# Substitutions in an antibody Fv against tubulin-specific chaperone A

The target was an arthropod tubulin-specific chaperone A, a protein of the tubulin folding pathway. The site lay on its helices, where charged side chains sat among aromatic and aliphatic ones.

Target sequence: MADPRVRQIFIKSGVVKRYAKEKISYEKEAEKEKQRLEKFRRENRDEHDIKKQEEVIQENLMMIPDCQRKLRAAYDELNDMLKNEKDLEEKDEYIKAKDVLKEAEPELA

Starting Fv: VH: EVQLQQSGPELVKPGASVKVSCKASGYTFTDYDMYWVKQNHGESLEWIAYIFTDFDYAFYNQKFQGKATVTLDKSSSTAFMHLNSLTSEDSAVYYCARDSVFSDFWGQGTLVTVSA VL: QAVVTQESALTTSPGETVTLTCRSSTGAITDDNYANWVQEKPDHLFSGLIGVAGRRFPGVPARFSGSLTGDKAVLTITGAQTEDEAIYFCALRYGLEWVFGGGTKLTVL

A model of the two together, with the target as the first chain:
């Protein structure tokens, strides 16, 4: 019978990693699309193409603060859980969760 | 062009195991995660598992815990799903799918038939 | 356990606008549920249509749009075409888990 606390640590570590990756993905996509907009402007693309590209950039930028907020909440929740469940510190899931927290820490803002 | 090519159909006996492969091409394998889906005879869909392709880390629907195991071979850009202790209830079409904030592609499906 | 509910079948005609709905047993669908829409054409041919924040995947015709309206997620096909005859699945994310709706069979006559 799996310990429910171990399963929850494992799931919450996945949530943290997912939000960190999503934030990074939005940041990378926003930068790529800004460079594409600059290219469109240099090429004198029509107004519809420019506006469409601007909308794509805004969609990505809007997602970054939202991802950061969700990441912070998930990070804090997992961190608190690990502090409360130190008797599990030798479990693979616990160790992995600490690695996830370390990996995600630079993405907190 | 993005493609997810799955291994061919499997006909097996109860109690056997199968390993379904999903080979990705047309993109950087570790940039997108993957999940596995079961399509039952009644055409309902069930999520089986999710795997971070850049990290040795997979999550399972509790219903499939112990039944399914998902692994990766990054050098061949291939994901695998191993199903053990097969019963007739495991007969289904199984799909891999790419998980992305911006795009989502599905494999063509792998028919698994468990017959006595 | 969350249940995702869709209309079982809808019929429309070429040129008509049709709306497919998706509901969560847990309450109003929010941006946290990452509502996705997937099309299944004959012989188990699945392709993604709508992803996060209502974004159309590359190559998806502009007549497909996704939104959150009231408590539900909505897929709208503006000017349905005969090739749109298919089964449409809604998928909602709860943490790391996806839950699929039962699918809507769309007939275009």
């Amino acid at each position: 019978m799996a310990d429910p606390r171990v399963r929850q640590i494992f799931i919450k570590s996945g949530v943290v990693k997912r939000y960190a990756k999503e934030k990074i993905s939005y940041e990378k996509e926003a930068e790529k699309e800004k460079q594409r907009l600059e290219k469109f402007r240099r090429e004198n693309r029509d107004e519809h193409d420019i506006k469409k590209q601007e909308e794509v950039i805004q969609e990505n930028l809007m997602m970054i603060p939202d991802c950061q907020r969700k990441l912070r909440a998930a990070y804090d929740e997992l961190n608190d859980m690990l502090k409360n469940e130190k008797d599990l510190e030798e479990k693979d899931e616990y160790i992995k969760a600490k690695d996830v927290l370390k990996e995600a820490e630079p993405e907190l803002a | 062009e993005v493609q997810l090519q799955q291994s061919g159909p499997e006909l097996v006996k109860p109690g056997a195991s199968v390993k379904v492969s999903c080979k990705a091409s047309g993109y950087t394998f570790t940039d997108y995660d993957m999940y596995w889906v079961k399509q039952n005879h009644g055409e309902s869909l069930e999520w089986i598992a999710y795997i971070f392709t850049d990290f040795d880390y997979a999550f399972y629907n509790q219903k499939f815990q112990g039944k399914a195991t998902v692994t990766l071979d990054k050098s061949s850009s291939t994901a695998f799903m191993h199903l053990n202790s097969l019963t007739s209830e495991d007969s289904a079409v199984y799909y891999c799918a790419r998980d992305s904030v911006f795009s989502d592609f599905w494999g063509q499906g792998t028919l698994v038939t468990v017959s006595a | 356990q969350a249940v995702v509910t869709q209309e079982s079948a809808l019929t429309t005609s070429p040129g008509e606008t049709v709306t497919l709905t998706c509901r969560s047993s847990t309450g109003a669908i929010t941006d946290d549920n990452y509502a996705n829409w997937v099309q299944e054409k004959p012989d188990h041919l699945f392709s993604g249509l709508i992803g996060v924040a209502g974004r159309r995947f590359p190559g998806v015709p502009a007549r497909f749009s996704g939104s959150l309206t009231g408590d539900k997620a909505v897929l709208t096909i503006t000017g349905a075409q005969t090739e749109d005859e298919a089964i449409y699945f809604c998928a909602l994310r709860y943490g790391l888990e996806w839950v699929f709706g039962g699918g809507t069979k769309l007939t275009v006559l």

All structures and binding effects described here were computed predictions, not experimental measurements. Binder residues carry H: for the heavy chain or L: for the light chain, and unprefixed residues belong to the target. Numbering is sequential along each chain and follows no antibody scheme.

In the starting model, CDR-H2 lay along the target from Phe10 to Lys21 and also reached Lys96 and Val100. CDR-H3 met Arg18 and the stretch from Glu22 to Glu29. CDR-L3 approached Gly14, Val15, Arg18 and Glu22, while CDR-L1 contacted Glu22 and Lys70.

## 1. L:Asp32Tyr

Predicted binding after L:Asp32Tyr was about unchanged. The CDR-L1 aspartate had formed a salt bridge with Lys70 while sitting near the like-charged Asp66. Tyrosine rested against Lys70 instead. Elsewhere, L:Tyr34 lost its contacts with Glu22, and H:Tyr57 its hydrogen bond to Ser13. New packing and reduced repulsion may have offset these losses. The starting design remained the running best.

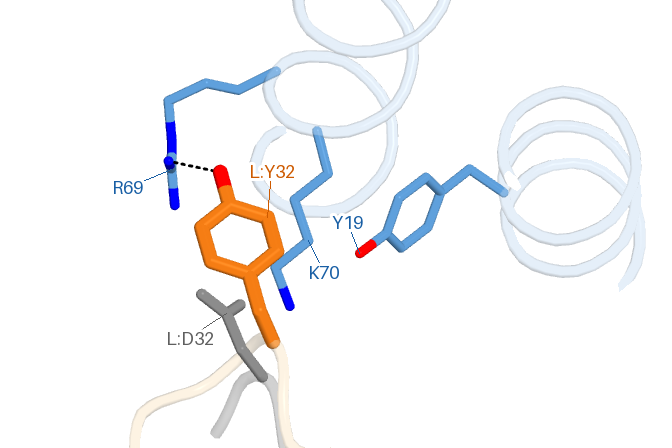
L:Asp32Tyr near Tyr19, Arg69 and Lys70, with the old side chain in gray, the new one in orange and target residues in blue. Dashes in these pictures mark polar contacts in a single prediction; some don't hold up in repeat predictions, and the text doesn't count them.

## 2. L:Arg93Trp

With the running best as the baseline, L:Arg93Trp raised predicted affinity. The CDR-L3 arginine had paired with Glu22, but it also pressed a positive charge against Arg18. Tryptophan gave up the salt bridge and kept the contact with Arg18, which probably favored a neutral aromatic ring over another cation. H:Asp31 gained a salt bridge with Lys28, while the packing of H:Tyr50 against Arg18 and the hydrogen bond from H:Tyr57 to Ser13 disappeared. The substitution was carried forward.

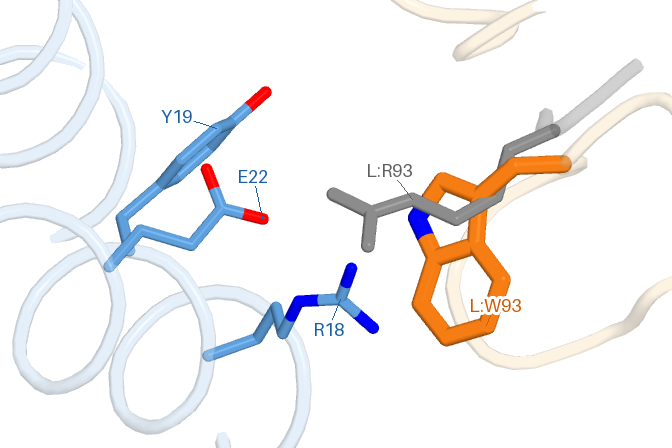
L:Arg93Trp with target residues Arg18, Tyr19 and Glu22.

## 3. H:Phe59Leu

With H:Phe59Leu included, the binder was expected to underperform the running best by a wide margin. The CDR-H2 phenylalanine had lain against Phe10, and leucine touched both Phe10 and Ile11. The light chain gained contacts with Tyr19 and Tyr26, but H:Phe52 came away from Lys21 and H:Asp31 lost its bridge to Lys28. A branched side chain apparently made a poor replacement for a flat ring beside Phe10, and phenylalanine stayed.

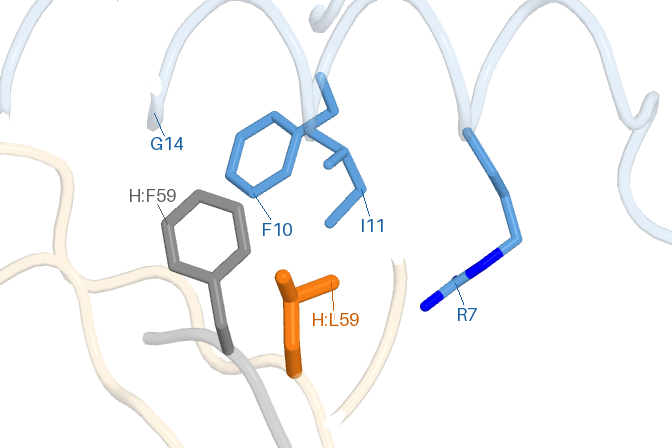
H:Phe59Leu with target residues Arg7, Phe10, Ile11 and Gly14.

## 4. H:Phe55Tyr

Modelled binding after H:Phe55Tyr stayed about the same. Phenylalanine at this CDR-H2 position had contacted Lys17 and Val100, whereas tyrosine contacted only Lys17. Keeping a ring against the lysine may have preserved most of the position's contribution, with no evident benefit from the hydroxyl. The substitution was not adopted.

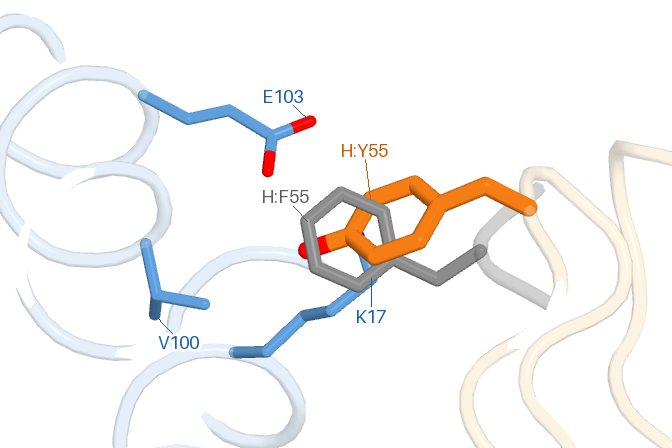
H:Phe55Tyr beside Lys17, Val100 and Glu103 of the target.

## 5. H:Asp54Tyr

Relative to the running best, H:Asp54Tyr sharply lowered predicted affinity. This CDR-H2 aspartate had formed salt bridges with both Lys17 and Lys21, despite lying near Glu103. The variant could not be placed reliably on the target, so its contacts were unknown. Removing a charge that served two lysines was a plausible cause, as was the added bulk. Aspartate was retained.

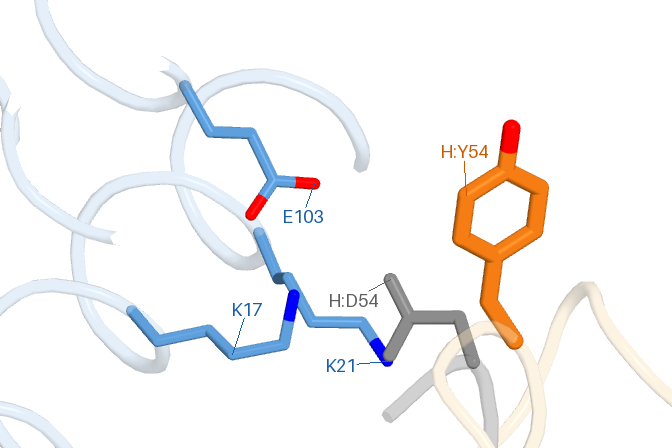
H:Asp54Tyr laid onto the earlier design's pose, with Lys17, Lys21 and Glu103.

## 6. H:Phe102Pro

A binder carrying H:Phe102Pro was predicted to fall far short of the running best. The CDR-H3 ring had covered Ser25, Tyr26 and Glu29, but proline found no lasting contact. H:Phe52 also separated from Arg18 and Lys21, and L:Trp93 from Arg18. Because proline restricts the backbone, a change in loop shape may have spread the damage beyond the missing ring. The variant was set aside.

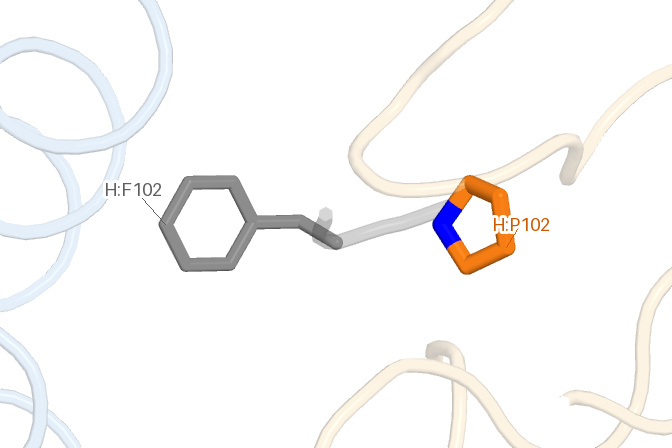
H:Phe102Pro with the old binder laid onto the new pose and no target residue close enough to draw.

## 7. H:Tyr57Met

Computed binding improved after H:Tyr57Met. The CDR-H2 tyrosine had touched Phe10 and Lys96, and its earlier hydrogen bond to Ser13 was already absent in the running best. Methionine kept both contacts and added packing against Ser13. Its flexible, nonpolar chain probably followed this surface more closely than the rigid ring had. The variant became the running best, now holding L:Arg93Trp + H:Tyr57Met.

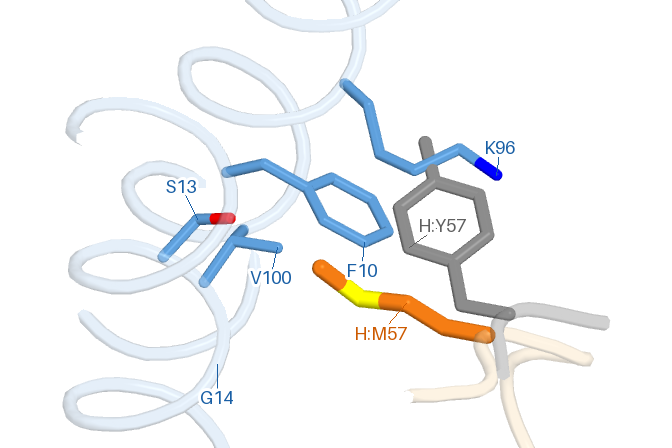
H:Tyr57Met among target residues Phe10, Ser13, Gly14, Lys96 and Val100.

## 8. H:Phe52Leu

Against the new running best, H:Phe52Leu greatly reduced predicted affinity. This CDR-H2 phenylalanine had spanned Gly14, Lys17, Arg18 and Lys21. Glycine leaves room on a helix for a broad ring, and the surrounding basic side chains can interact with an aromatic face. Leucine probably could not fill that role, although the variant gave no dependable bound structure in which to check. Phenylalanine was kept.

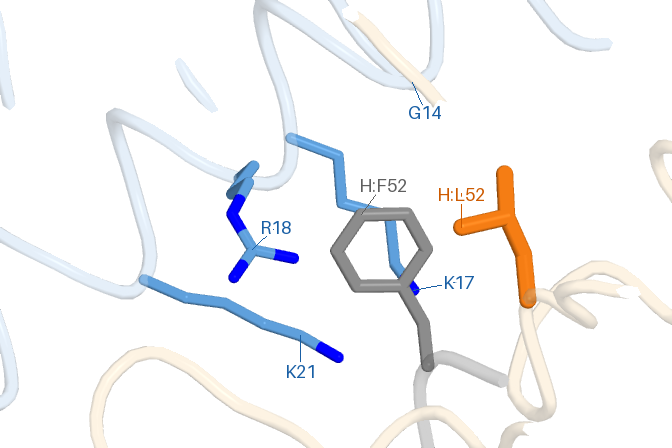
H:Phe52Leu with target residues Gly14, Lys17, Arg18 and Lys21.

## 9. L:Tyr34Val

With L:Tyr34Val present, the binder was expected to trail the running best badly. The CDR-L1 tyrosine had both leaned on Glu22 and hydrogen-bonded to it. Valine, shorter and without a hydroxyl, made no consistent target contact. The L:Asp32 bridge to Lys70 also disappeared, as did the contacts of L:Trp93 with Arg18 and H:Met57 with Ser13. The tyrosine may therefore have supported its neighbors too, and it stayed.

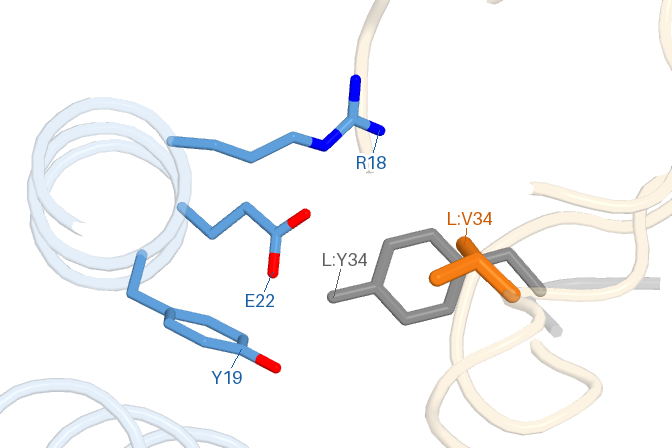
L:Tyr34Val near Arg18, Tyr19 and Glu22 of the target.

## 10. H:Tyr50Thr

Predicted binding after H:Tyr50Thr was much weaker. The CDR-H2 tyrosine had hydrogen-bonded to Arg18. In the variant, the binder shifted on the target, threonine touched Phe10, and H:Phe52 lost contact with Lys21. Threonine also has a hydroxyl, but presumably held it too close to the backbone to reach the arginine. The substitution was dropped.

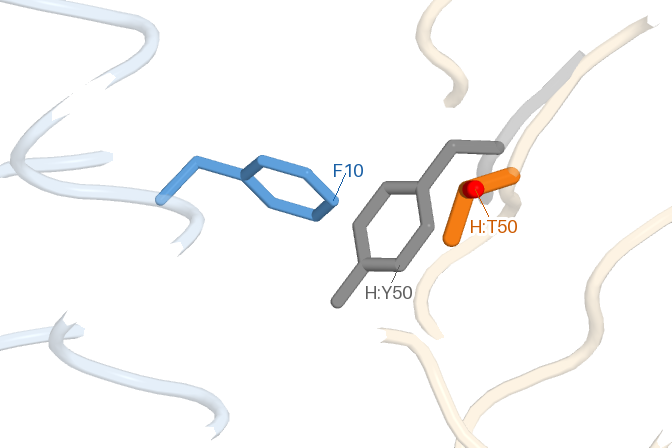
H:Tyr50Thr near Phe10, with the old binder laid onto the new pose.

## 11. L:Gly95Gln

Compared with the running best, L:Gly95Gln increased modelled affinity. Glycine at this CDR-L3 position had made no persistent contact, whereas glutamine reached Val15. Although glutamine ends in a polar amide, its methylene groups can lie against a nonpolar residue. That added surface apparently outweighed the loss of the H:Asp31 bridge to Lys28 and the H:Met57 contact with Lys96. The substitution joined the two already carried forward.

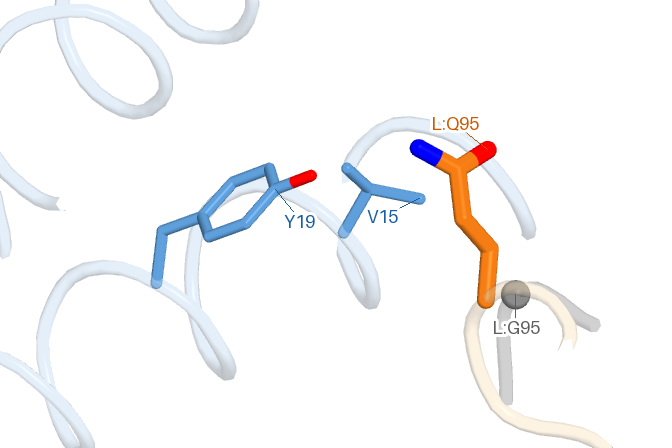
L:Gly95Gln beside target residues Val15 and Tyr19.

## 12. L:Trp98Val

The binder with L:Trp98Val was predicted to underperform the running best. Neither residue at this CDR-L3 position held a stable contact with the target, and the variant even gained packing of L:Asp32 against Lys70 and L:Leu96 against Arg18. The contacts did not explain the decline. Tryptophan, which may have supported the loops from within the Fv, was retained.

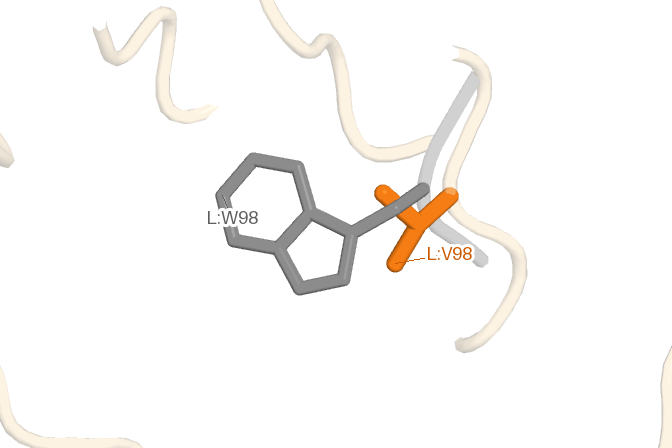
L:Trp98Val, with no target residue near enough to be shown.

## 13. L:Leu96His

Computed binding was reduced after L:Leu96His. The CDR-L3 leucine had sat against Gly14, and histidine touched Ile11 instead. H:Asp31 regained its bridge to Lys28 and H:Asp54 added packing against Lys21, but these did not compensate. A nonpolar side chain may have covered the helix at Gly14 better than the polar imidazole could. Leucine stayed.

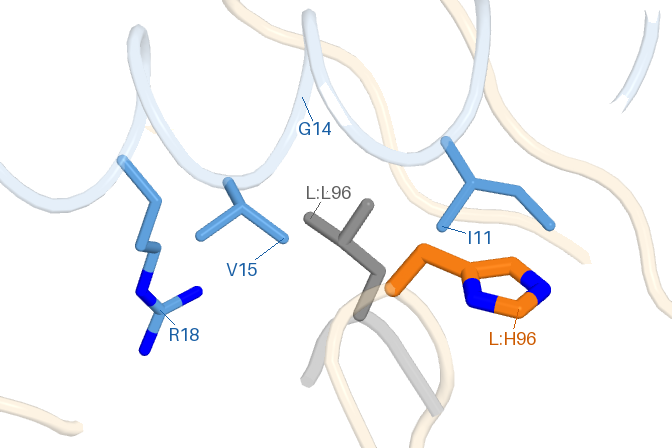
L:Leu96His with target residues Ile11, Gly14, Val15 and Arg18.

## 14. H:Ala58Ile

H:Ala58Ile kept predicted affinity near the level of the running best. Both alanine and isoleucine only grazed Phe10 from this CDR-H2 position, and H:Phe55 picked up a contact with Glu103. The extra hydrophobic bulk seemed to find little target surface to cover. The running best was unchanged.

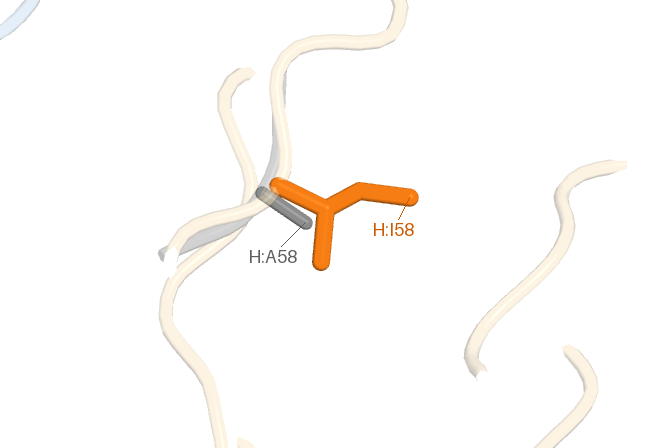
H:Ala58Ile, with no target residue within drawing range.

## 15. H:Asp99Trp

With H:Asp99Trp included, the binder was expected to bind less well than the running best. The CDR-H3 aspartate had formed a salt bridge with Arg18, which tryptophan replaced with packing. Further contacts appeared between H:Tyr50 and Arg18, H:Phe55 and Glu103, and H:Met57 and Lys96. An arginine so surrounded by the binder probably needed its countercharge more than another ring. Aspartate was kept.

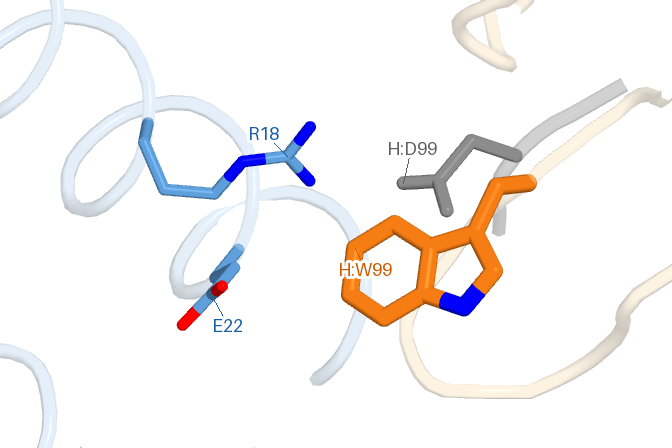
H:Asp99Trp beside Arg18 and Glu22 of the target.

## 16. H:Phe59Leu

Predicted binding after H:Phe59Leu, now tried with H:Met57 and L:Gln95 present, was reduced. Phenylalanine had contacted Phe10 and Gly14, while leucine met Arg7, Phe10 and Ile11. H:Phe52 traded Arg18 and Lys21 for Phe10 and Ser13, and H:Tyr50 lost its hydrogen bond to Arg18, although H:Asp33 gained a bridge to Lys17. The penalty was smaller than in variant 3, but H:Phe52 left Lys21 both times, suggesting that the H:Phe59 ring helped align the loop. Leucine was again not adopted.

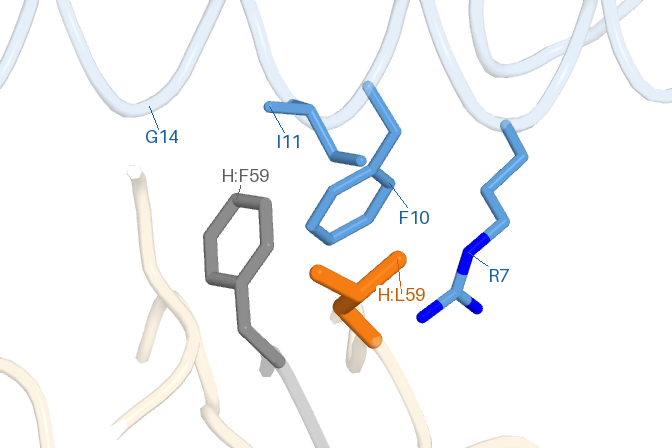
H:Phe59Leu in the later background, with Arg7, Phe10, Ile11 and Gly14.

## The resulting design

The best design overall was variant 11, carrying L:Arg93Trp + H:Tyr57Met + L:Gly95Gln. It was predicted to bind far better than the starting Fv, and its interface was modelled with confidence.

Final Fv: VH: EVQLQQSGPELVKPGASVKVSCKASGYTFTDYDMYWVKQNHGESLEWIAYIFTDFDMAFYNQKFQGKATVTLDKSSSTAFMHLNSLTSEDSAVYYCARDSVFSDFWGQGTLVTVSA VL: QAVVTQESALTTSPGETVTLTCRSSTGAITDDNYANWVQEKPDHLFSGLIGVAGRRFPGVPARFSGSLTGDKAVLTITGAQTEDEAIYFCALWYQLEWVFGGGTKLTVL

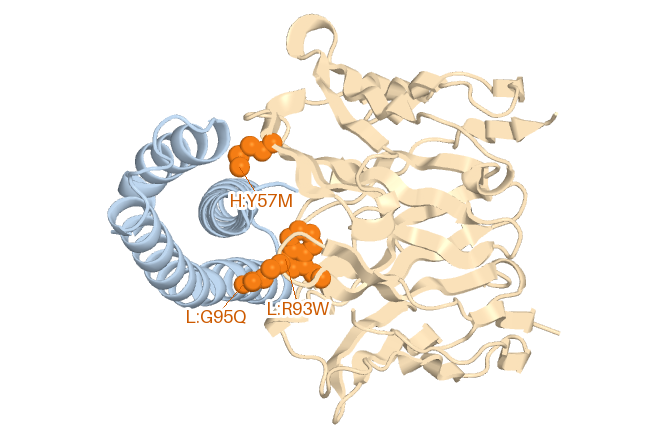
The whole final complex, with the target in pale blue, the binder in pale orange and side chains that differ from the start as orange spheres.

## What the target wanted from a binder

The predictions favored acidic and aromatic residues around the basic patch of Lys17, Arg18 and Lys21. H:Asp54 paired with both lysines, H:Asp33 with Lys21 and H:Asp99 with Arg18. H:Phe52 lay across the patch, while H:Tyr50 hydrogen-bonded to Arg18 and L:Trp93 rested against it.

On either side, they favored rings at H:Phe59 for Phe10 and at H:Phe102 for Ser25, Tyr26 and Glu29, with L:Tyr34 supplying a long hydrogen-bond donor to Glu22. Flexible or aliphatic side chains suited other positions: H:Met57 by Phe10, L:Gln95 at Val15 and L:Leu96 over Gly14.

The models argued against placing a positive charge beside Arg18, exchanging H:Asp54 or H:Asp99 for a bulky ring, or shrinking the key aromatics. That included L:Trp98, even though it made no steady contact with the target. Added bulk at L:Asp32, H:Phe55 or H:Ala58 brought no clear predicted gain, and new contacts did not make up for losing the aspartate salt bridge or the tyrosine hydrogen bond to Arg18.